# Editing a minibinder against a Blepharisma ubiquitin-like domain

The target was a ubiquitin-like domain-containing protein from Blepharisma stoltei.

Target sequence: MRITIEPERTLGIEAISVDPNYDDTIENVMCLISLKITTVSSSELELIYNGRLLPLSTTLDKQNIREGHTLQLKRRRTSCCTLL

Starting binder sequence: QEYPYFSSYDYEYLRYEFRQQRRYLEALLASGKISEQFFENFENVYRYLIRWGQRDPKRLLRSRLFRELQRLFERALQQQQ

Predicted starting complex, target first:
């Protein structure tokens, strides 16, 4: 199935189209995305759908993600204080 | 009923191929033809595929991710010419 990956503006990358299977894990989808990115490490990124963070272990079908849907690609949020 | 050697042979061949591709990408990185971020992304994909190949190498060979990785590697080789 074809889905669109819309990166947040601060990533400086263009929208990405990937063609996973509906039973692929989110980790698999992130790997597909990462092969199209030259300026950011995929380890710094996370996928969002309908405002929800997608865990790497779930699948597209379990999240009800379908043909033509759009996922958001964002920088992983820093959970800790900034060190000086 | 399936002979384990069939799955093991496919997986060992795949590991060998991944190591060769990684060495080639290391050379491209050293010569400045790919970025550090791009190399890290490829390396993360290789590690992911190795994990899944240990469980089911036949599924790995038929996966879209494996096909995309091979297509991008072949495209990189062509641009060297």
């Amino acid at each position: 199935m074809r889905i669109t990956i819309e990166p947040e503006r601060t990533l400086g990358i263009e929208a990405i189209s990937v063609d996973p299977n509906y039973d692929d894990t989110i980790e698999n989808v992130m790997c597909l995305i990462s092969l199209k990115i030259t300026t950011v490490s995929s380890s710094e990124l996370e996928l969002i759908y309908n405002g929800r963070l997608l865990p790497l272990s779930t699948t597209l079908d379990k999240q009800n993600i379908r043909e033509g849907h759009t996922l958001q690609l964002k920088r992983r949020r820093t959970s800790c204080c900034t060190l000086l | 009923q399936e002979y384990p050697y069939f799955s093991s042979y496919d997986y060992e061949y795949l590991r060998y191929e991944f190591r060769q591709q990684r060495r080639y990408l290391e050379a491209l990185l050293a010569s400045g033809k790919i970025s550090e971020q791009f190399f890290e992304n490829f390396e993360n994909v290789y590690r992911y595929l190795i994990r899944w190949g240990q469980r089911d190498p036949k599924r790995l060979l038929r996966s879209r991710l494996f096909r995309e990785l091979q297509r991008l590697f072949e495209r990189a080789l062509q641009q060297q010419q």

Every structure and binding outcome described here was computed rather than measured.

## 1. Mutant E40R, F42N, L72I

The first mutant combined E40R and F42N in binder helix 2 with L72I in helix 4, and computed binding went down sharply. Binder E40 had hydrogen-bonded to target S41, whereas arginine found no lasting partner. Binder N41 also lost its hydrogen bond to the backbone of target S34.

Binder I72 still packed against target L35. The new N42 grazed that leucine, replacing an aromatic ring that may have supported the binder's own fold. The starting sequence remained the working design.

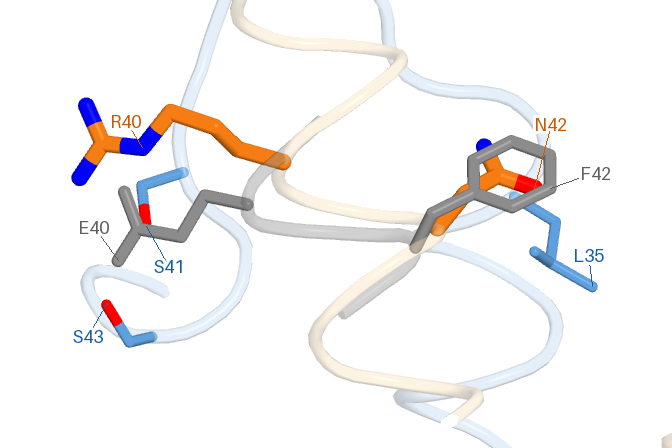
E40R and F42N near target L35, S41 and S43, with old side chains gray, new ones orange and target residues blue. In every panel, a dashed line is a polar contact in that particular model; the text counts only contacts that most of the models share.

## 2. Mutant N41D, R64I, L65A, L72Y

N41D in helix 2, together with R64I, L65A and L72Y in helix 4, made predicted binding much weaker. The mutant could not be placed reliably on the target and was dropped.

Binder N41 had hydrogen-bonded to the backbone of target S34, V40 and S42. Aspartate lacks the amide NH2 that can donate to backbone carbonyls. The edits also removed binder R64's salt bridge to target D19 and shortened L65, which had packed on target C31 and L32. Any of these changes could have contributed.

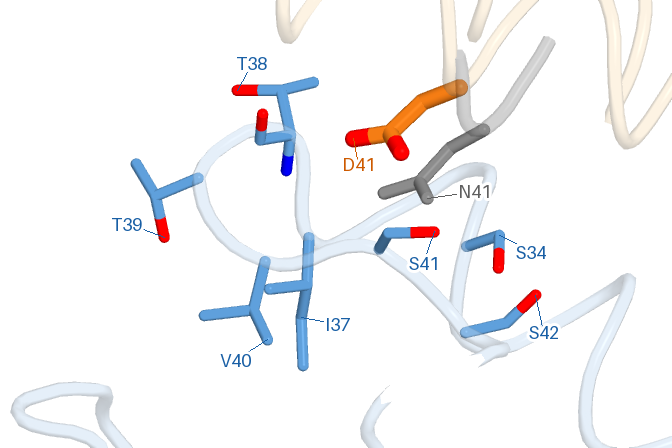
N41D beside target S34 and the stretch from I37 to S42.

## 3. Mutant Y13R

Y13R, in binder helix 1, was plainly disfavored by the calculation and was not kept. Neither side chain held a contact with the target, so the interface did not explain the result. The tyrosine may have mattered within the binder itself.

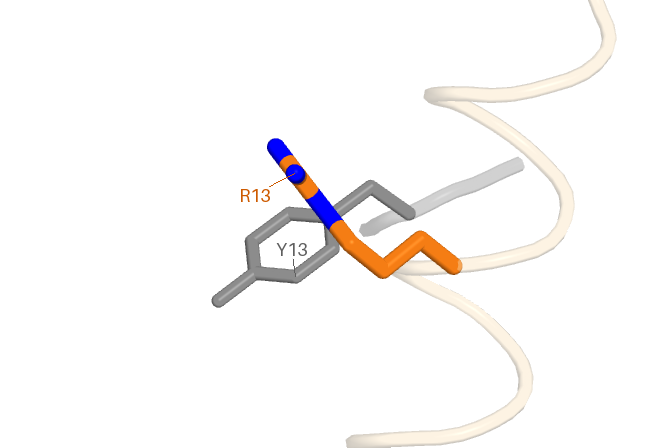
Y13R, with no target residue close enough to draw.

## 4. Mutant N41S, Y48E, R59Q, L69R

N41S, Y48E, R59Q and L69R together were predicted to destabilize the complex severely. No dependable binding arrangement emerged, and the working design stayed as it was.

Serine was probably too short to reproduce the hydrogen bonds of binder N41. Binder Y48 had lain against target E27, N28 and C31, so glutamate there would bring like charges together. R59Q, in helix 3, removed the charge that paired with target D23, and L69R put a charge near hydrophobic target L35.

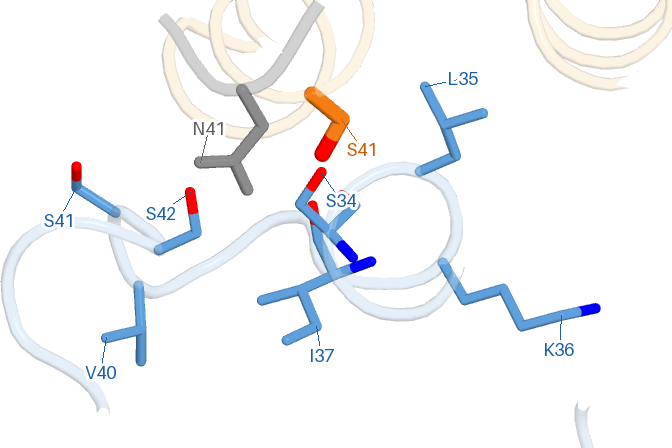
N41S laid onto the working design's pose, near target residues including S34, V40, S41 and S42.

## 5. Mutant E2P

With E2P, computed binding was essentially unchanged. This position lay in a loop at the binder's N-terminus, where neither residue engaged the target and proline had no helix to disrupt. The edit was not carried forward.

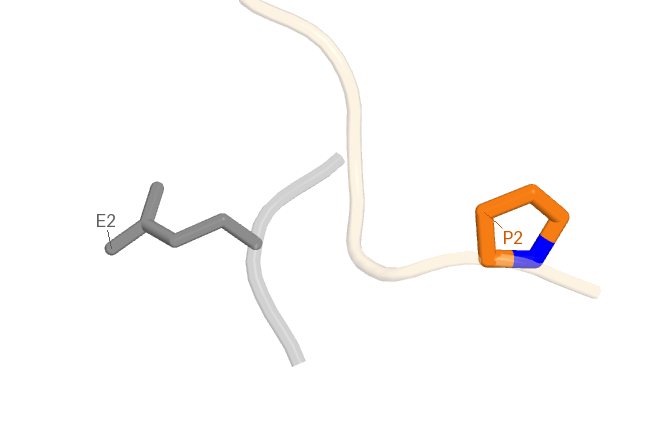
E2P with the old binder laid onto the new pose and no target residue within drawing range.

## 6. Mutant L29A, Y48F, L60V

Predicted binding was stronger with L29A, Y48F and L60V, and this mutant became the working design. Of the three binder positions, only 48 contacted the target. Phenylalanine gave up the tyrosine's hydrogen bond to target T25 but kept the packing against target E27, N28 and C31, suggesting that the ring mattered more than the hydroxyl.

L29A in helix 1 and L60V in helix 3 trimmed side chains away from the interface. The contacts did not reveal which edit produced the gain.

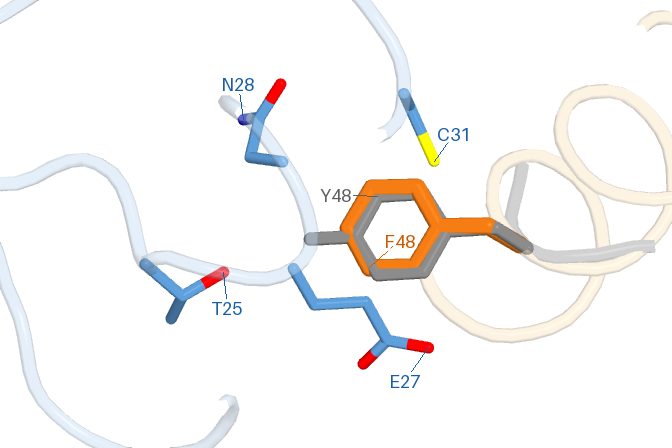
Y48F beside target T25, E27, N28 and C31.

## 7. Mutant S35E, V45S, F48E, R59L

The calculation strongly disfavored S35E, V45S, F48E and R59L, giving no trustworthy complex, and the set was discarded. Binder S35, in a loop, had hydrogen-bonded to the backbone of target T38, a role that suits a short hydroxyl side chain. Binder V45 and F48 had covered the target helix around C31, and polar replacements probably suited that surface poorly. Leucine at binder position 59 could not form the salt bridge to target D23.

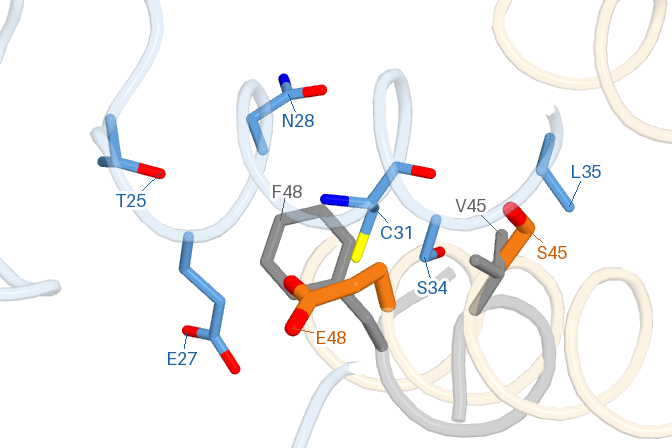
F48E and V45S laid onto the working design's pose, near target T25, E27, N28, C31, S34 and L35.

## 8. Mutant V45L, F48H, R51K

Computed binding fell steeply with V45L, F48H and R51K, all in binder helix 2. The mutant's position on the target was uncertain, and it was not kept.

Leucine needed more room than binder V45 had occupied against target C31 and L35. Histidine offered a smaller, more polar ring than phenylalanine. Lysine kept the charge of binder R51 but had less reach toward its salt-bridge partner, target E27. Even modest chemical changes may add up along one helix face.

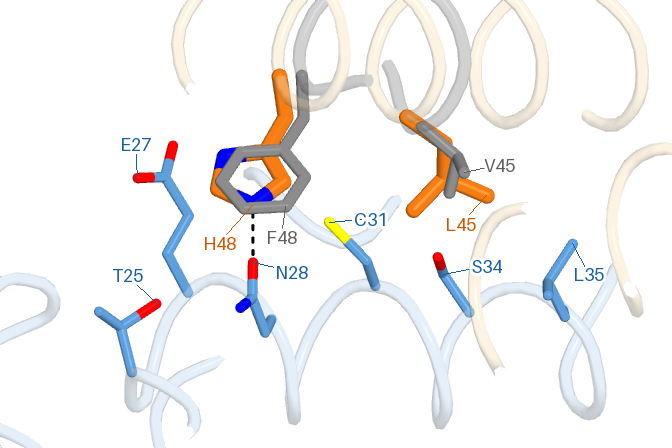
F48H and V45L near target T25, E27, N28, C31, S34 and L35.

## 9. Mutant L72Y

L72Y alone left predicted binding about level. Tyrosine packed on target L35 as leucine had. Elsewhere, binder Q37 gained packing with target S41, while binder N41 lost its packing there and some hydrogen bonding to target V40 and S42.

The edit was not adopted, but this tolerance suggested that the other edits in mutant 2 were likelier causes of that loss.

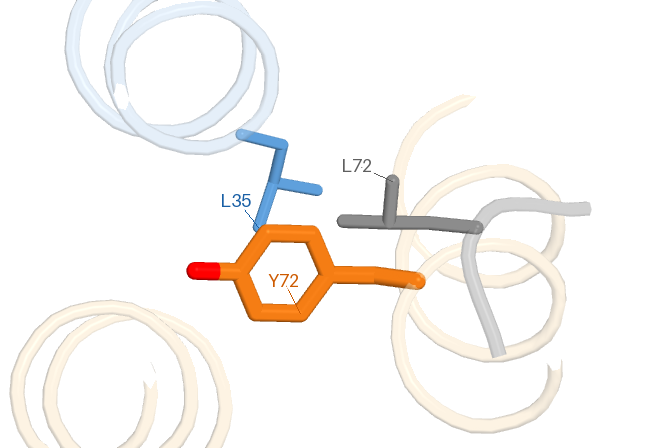
L72Y next to target L35.

## 10. Mutant F42R, V45M, R59K, E68F

F42R, V45M, R59K and E68F made predicted binding far weaker, with no well-defined complex, so the working design was retained. Binder F42 had brushed target L35, and binder V45 and E68 had packed against it. Three edits therefore reshaped the surroundings of one leucine, adding a charge, a longer chain and a bulky ring. Crowding was a plausible cause, although R59K also altered the binder's partner for target D23.

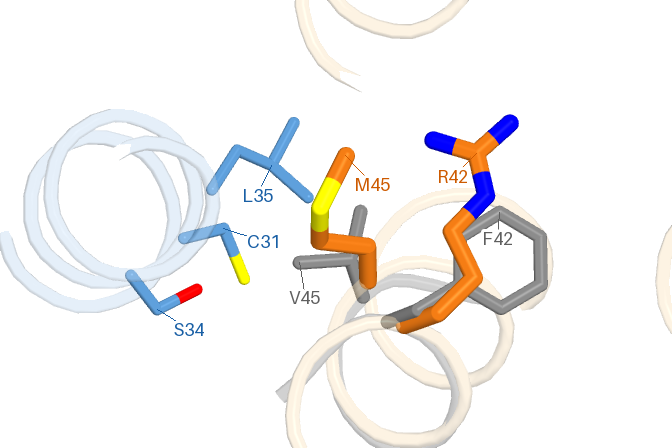
V45M and F42R laid onto the working design's pose, near target C31, S34 and L35.

## 11. Mutant L69I

Computed binding went up with L69I, in binder helix 4, and the edit entered the working design. Both side chains packed on target L35, so no new partner explained the gain. Isoleucine branches closer to the backbone and may have fitted these particular surroundings better.

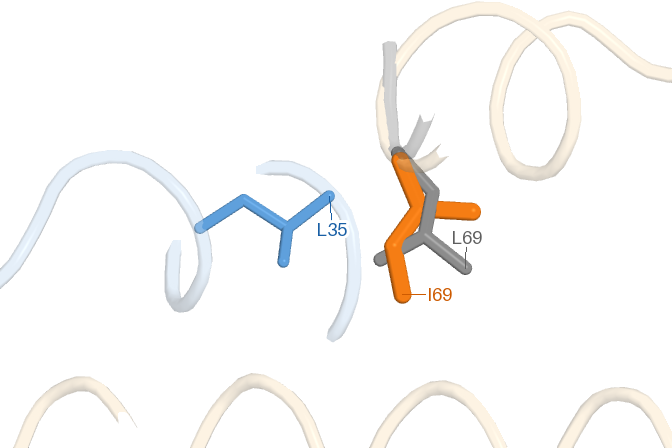
L69I next to target L35.

## 12. Mutant Q54R

Q54R was neither favored nor disfavored to any clear extent. Neither side chain at this helix 2 position kept in contact with the target, and the added charge found no partner there. The working design kept its glutamine.

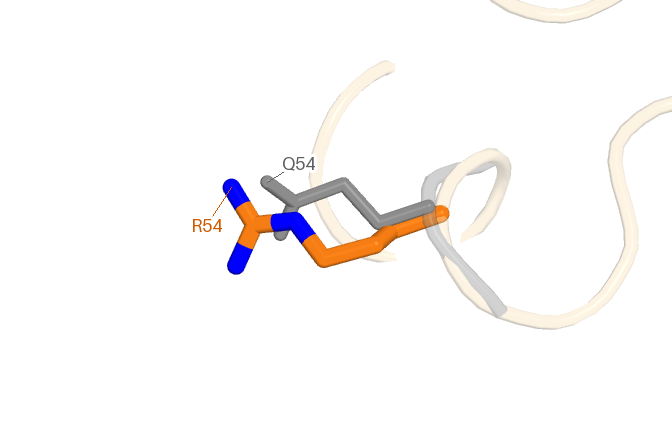
Q54R, with no target residue near enough to show.

## 13. Mutant R64H, L65F, E68K, I69L

R64H, L65F, E68K and I69L, all in binder helix 4, were predicted to destabilize the complex greatly and were set aside. Binder R64 had formed a salt bridge with target D19 and hydrogen bonds to its backbone and to target N21. Histidine only skimmed N21, and binder K68 took up contacts with both residues, leaving target L35.

Binder F65 lost target C31 and packed on target D24, N28 and L32, while binder L69 moved from target L35 to C31 and L32. The helix appeared to have shifted, and its new contacts evidently did not make up for the old ones.

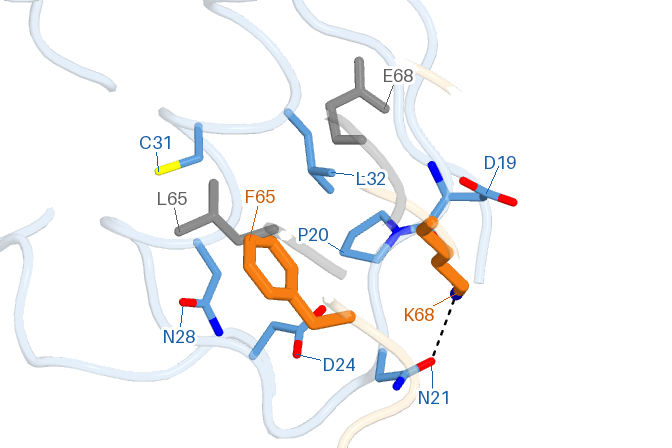
L65F and E68K with the old binder laid onto the new pose, near target residues including D19, N21, D24, N28, C31 and L32.

## 14. Mutant N41Y, V45L, L65W

With N41Y, V45L and L65W, computed binding dropped a long way. No convincing complex was found, and the edits were rejected.

In the working design, binder N41 reached the backbone of target S34, I37, V40 and S42, an arrangement that tyrosine was unlikely to mimic. Binder V45 and L65 both rested on target C31, so enlarging them together may have held the two proteins apart.

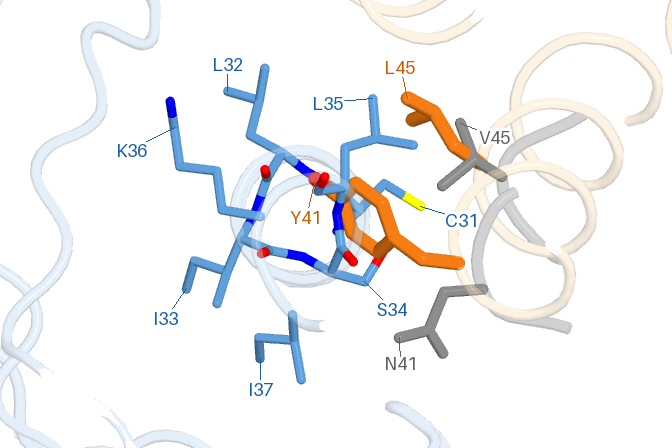
N41Y and V45L laid onto the working design's pose, beside the target stretch from C31 to I37.

## 15. Mutant V45A, Q54R, I69L, Q79E

The calculation favored V45A, Q54R, I69L and Q79E, and all four passed into the working design. Binder A45 still packed on target C31 and L35 despite its smaller size, and the restored L69 still packed on target L35. Binder R54 and E79, the latter in helix 4, had no lasting target contact.

Earlier, Q54R alone had been neutral and isoleucine had outperformed leucine at position 69. That made V45A an appealing explanation, perhaps by letting the helices sit closer, but it was never tested alone.

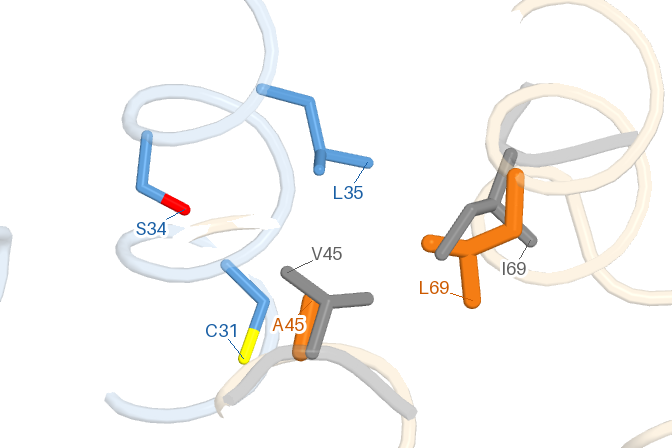
V45A and I69L near target C31, S34 and L35.

## 16. Mutant Q37E, A45P, W52E

Predicted binding was much weaker with Q37E, A45P and W52E, which were not kept. Binder E37 preserved the packing on target T39 and V40. Binder P45 kept target C31 but lost L35, and E52 lost the tryptophan's light contact with target N28.

Binder E68 also left target L35, while binder E40 gained a hydrogen bond to target S43. Binder N41 now bonded to target S34 through its own backbone, losing its earlier bond to the S34 backbone. Proline lacks a backbone NH and may have distorted helix 2.

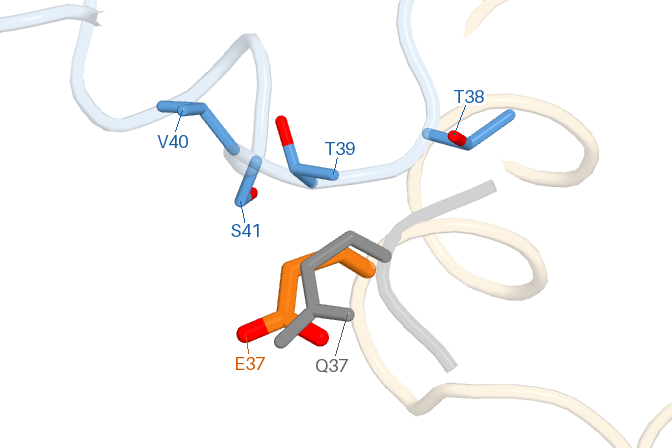
Q37E near target T38, T39, V40 and S41.

## What the target wants from a binder

The best design was mutant 15, which carried L29A, V45A, Y48F, Q54R, L60V and Q79E relative to the start. Its predicted binding was far stronger than the starting design's, and its interface was modelled with confidence.

Final binder sequence: QEYPYFSSYDYEYLRYEFRQQRRYLEALAASGKISEQFFENFENAYRFLIRWGRRDPKRVLRSRLFRELQRLFERALQEQQ

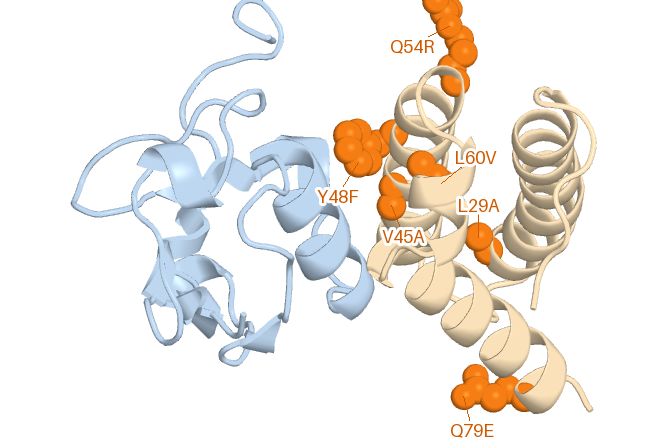
The whole final complex, with the target pale blue, the binder pale orange and side chains that differ from the start as orange spheres.

The predictions favored a close, mostly nonpolar fit over target C31, L32 and L35. On the binder, this meant a small side chain at 45, phenylalanine at 48 and leucine at 65. Binder E68, L69 and L72 all packed on target L35. Position 69 also accepted isoleucine, and 72 tolerated tyrosine.

Polar contacts flanked this patch. Binder N41 hydrogen-bonded to the backbone of target S34, I37, V40 and S42, supported by binder S35, Q37, F38 and E40 along the target loop from T38 to S41. On the acidic side, binder R51 paired with target E27, binder R59 paired with target D23 and D24, and binder R64 lay against target D19.

The predictions argued against replacing binder N41 or those arginines, placing a larger, polar or proline residue at 45, and putting an acid at 48. These warnings came from combined edits, so individual effects remained uncertain. The one edit disfavored on its own, Y13R, lay outside the interface, so the predictions also favored keeping that tyrosine.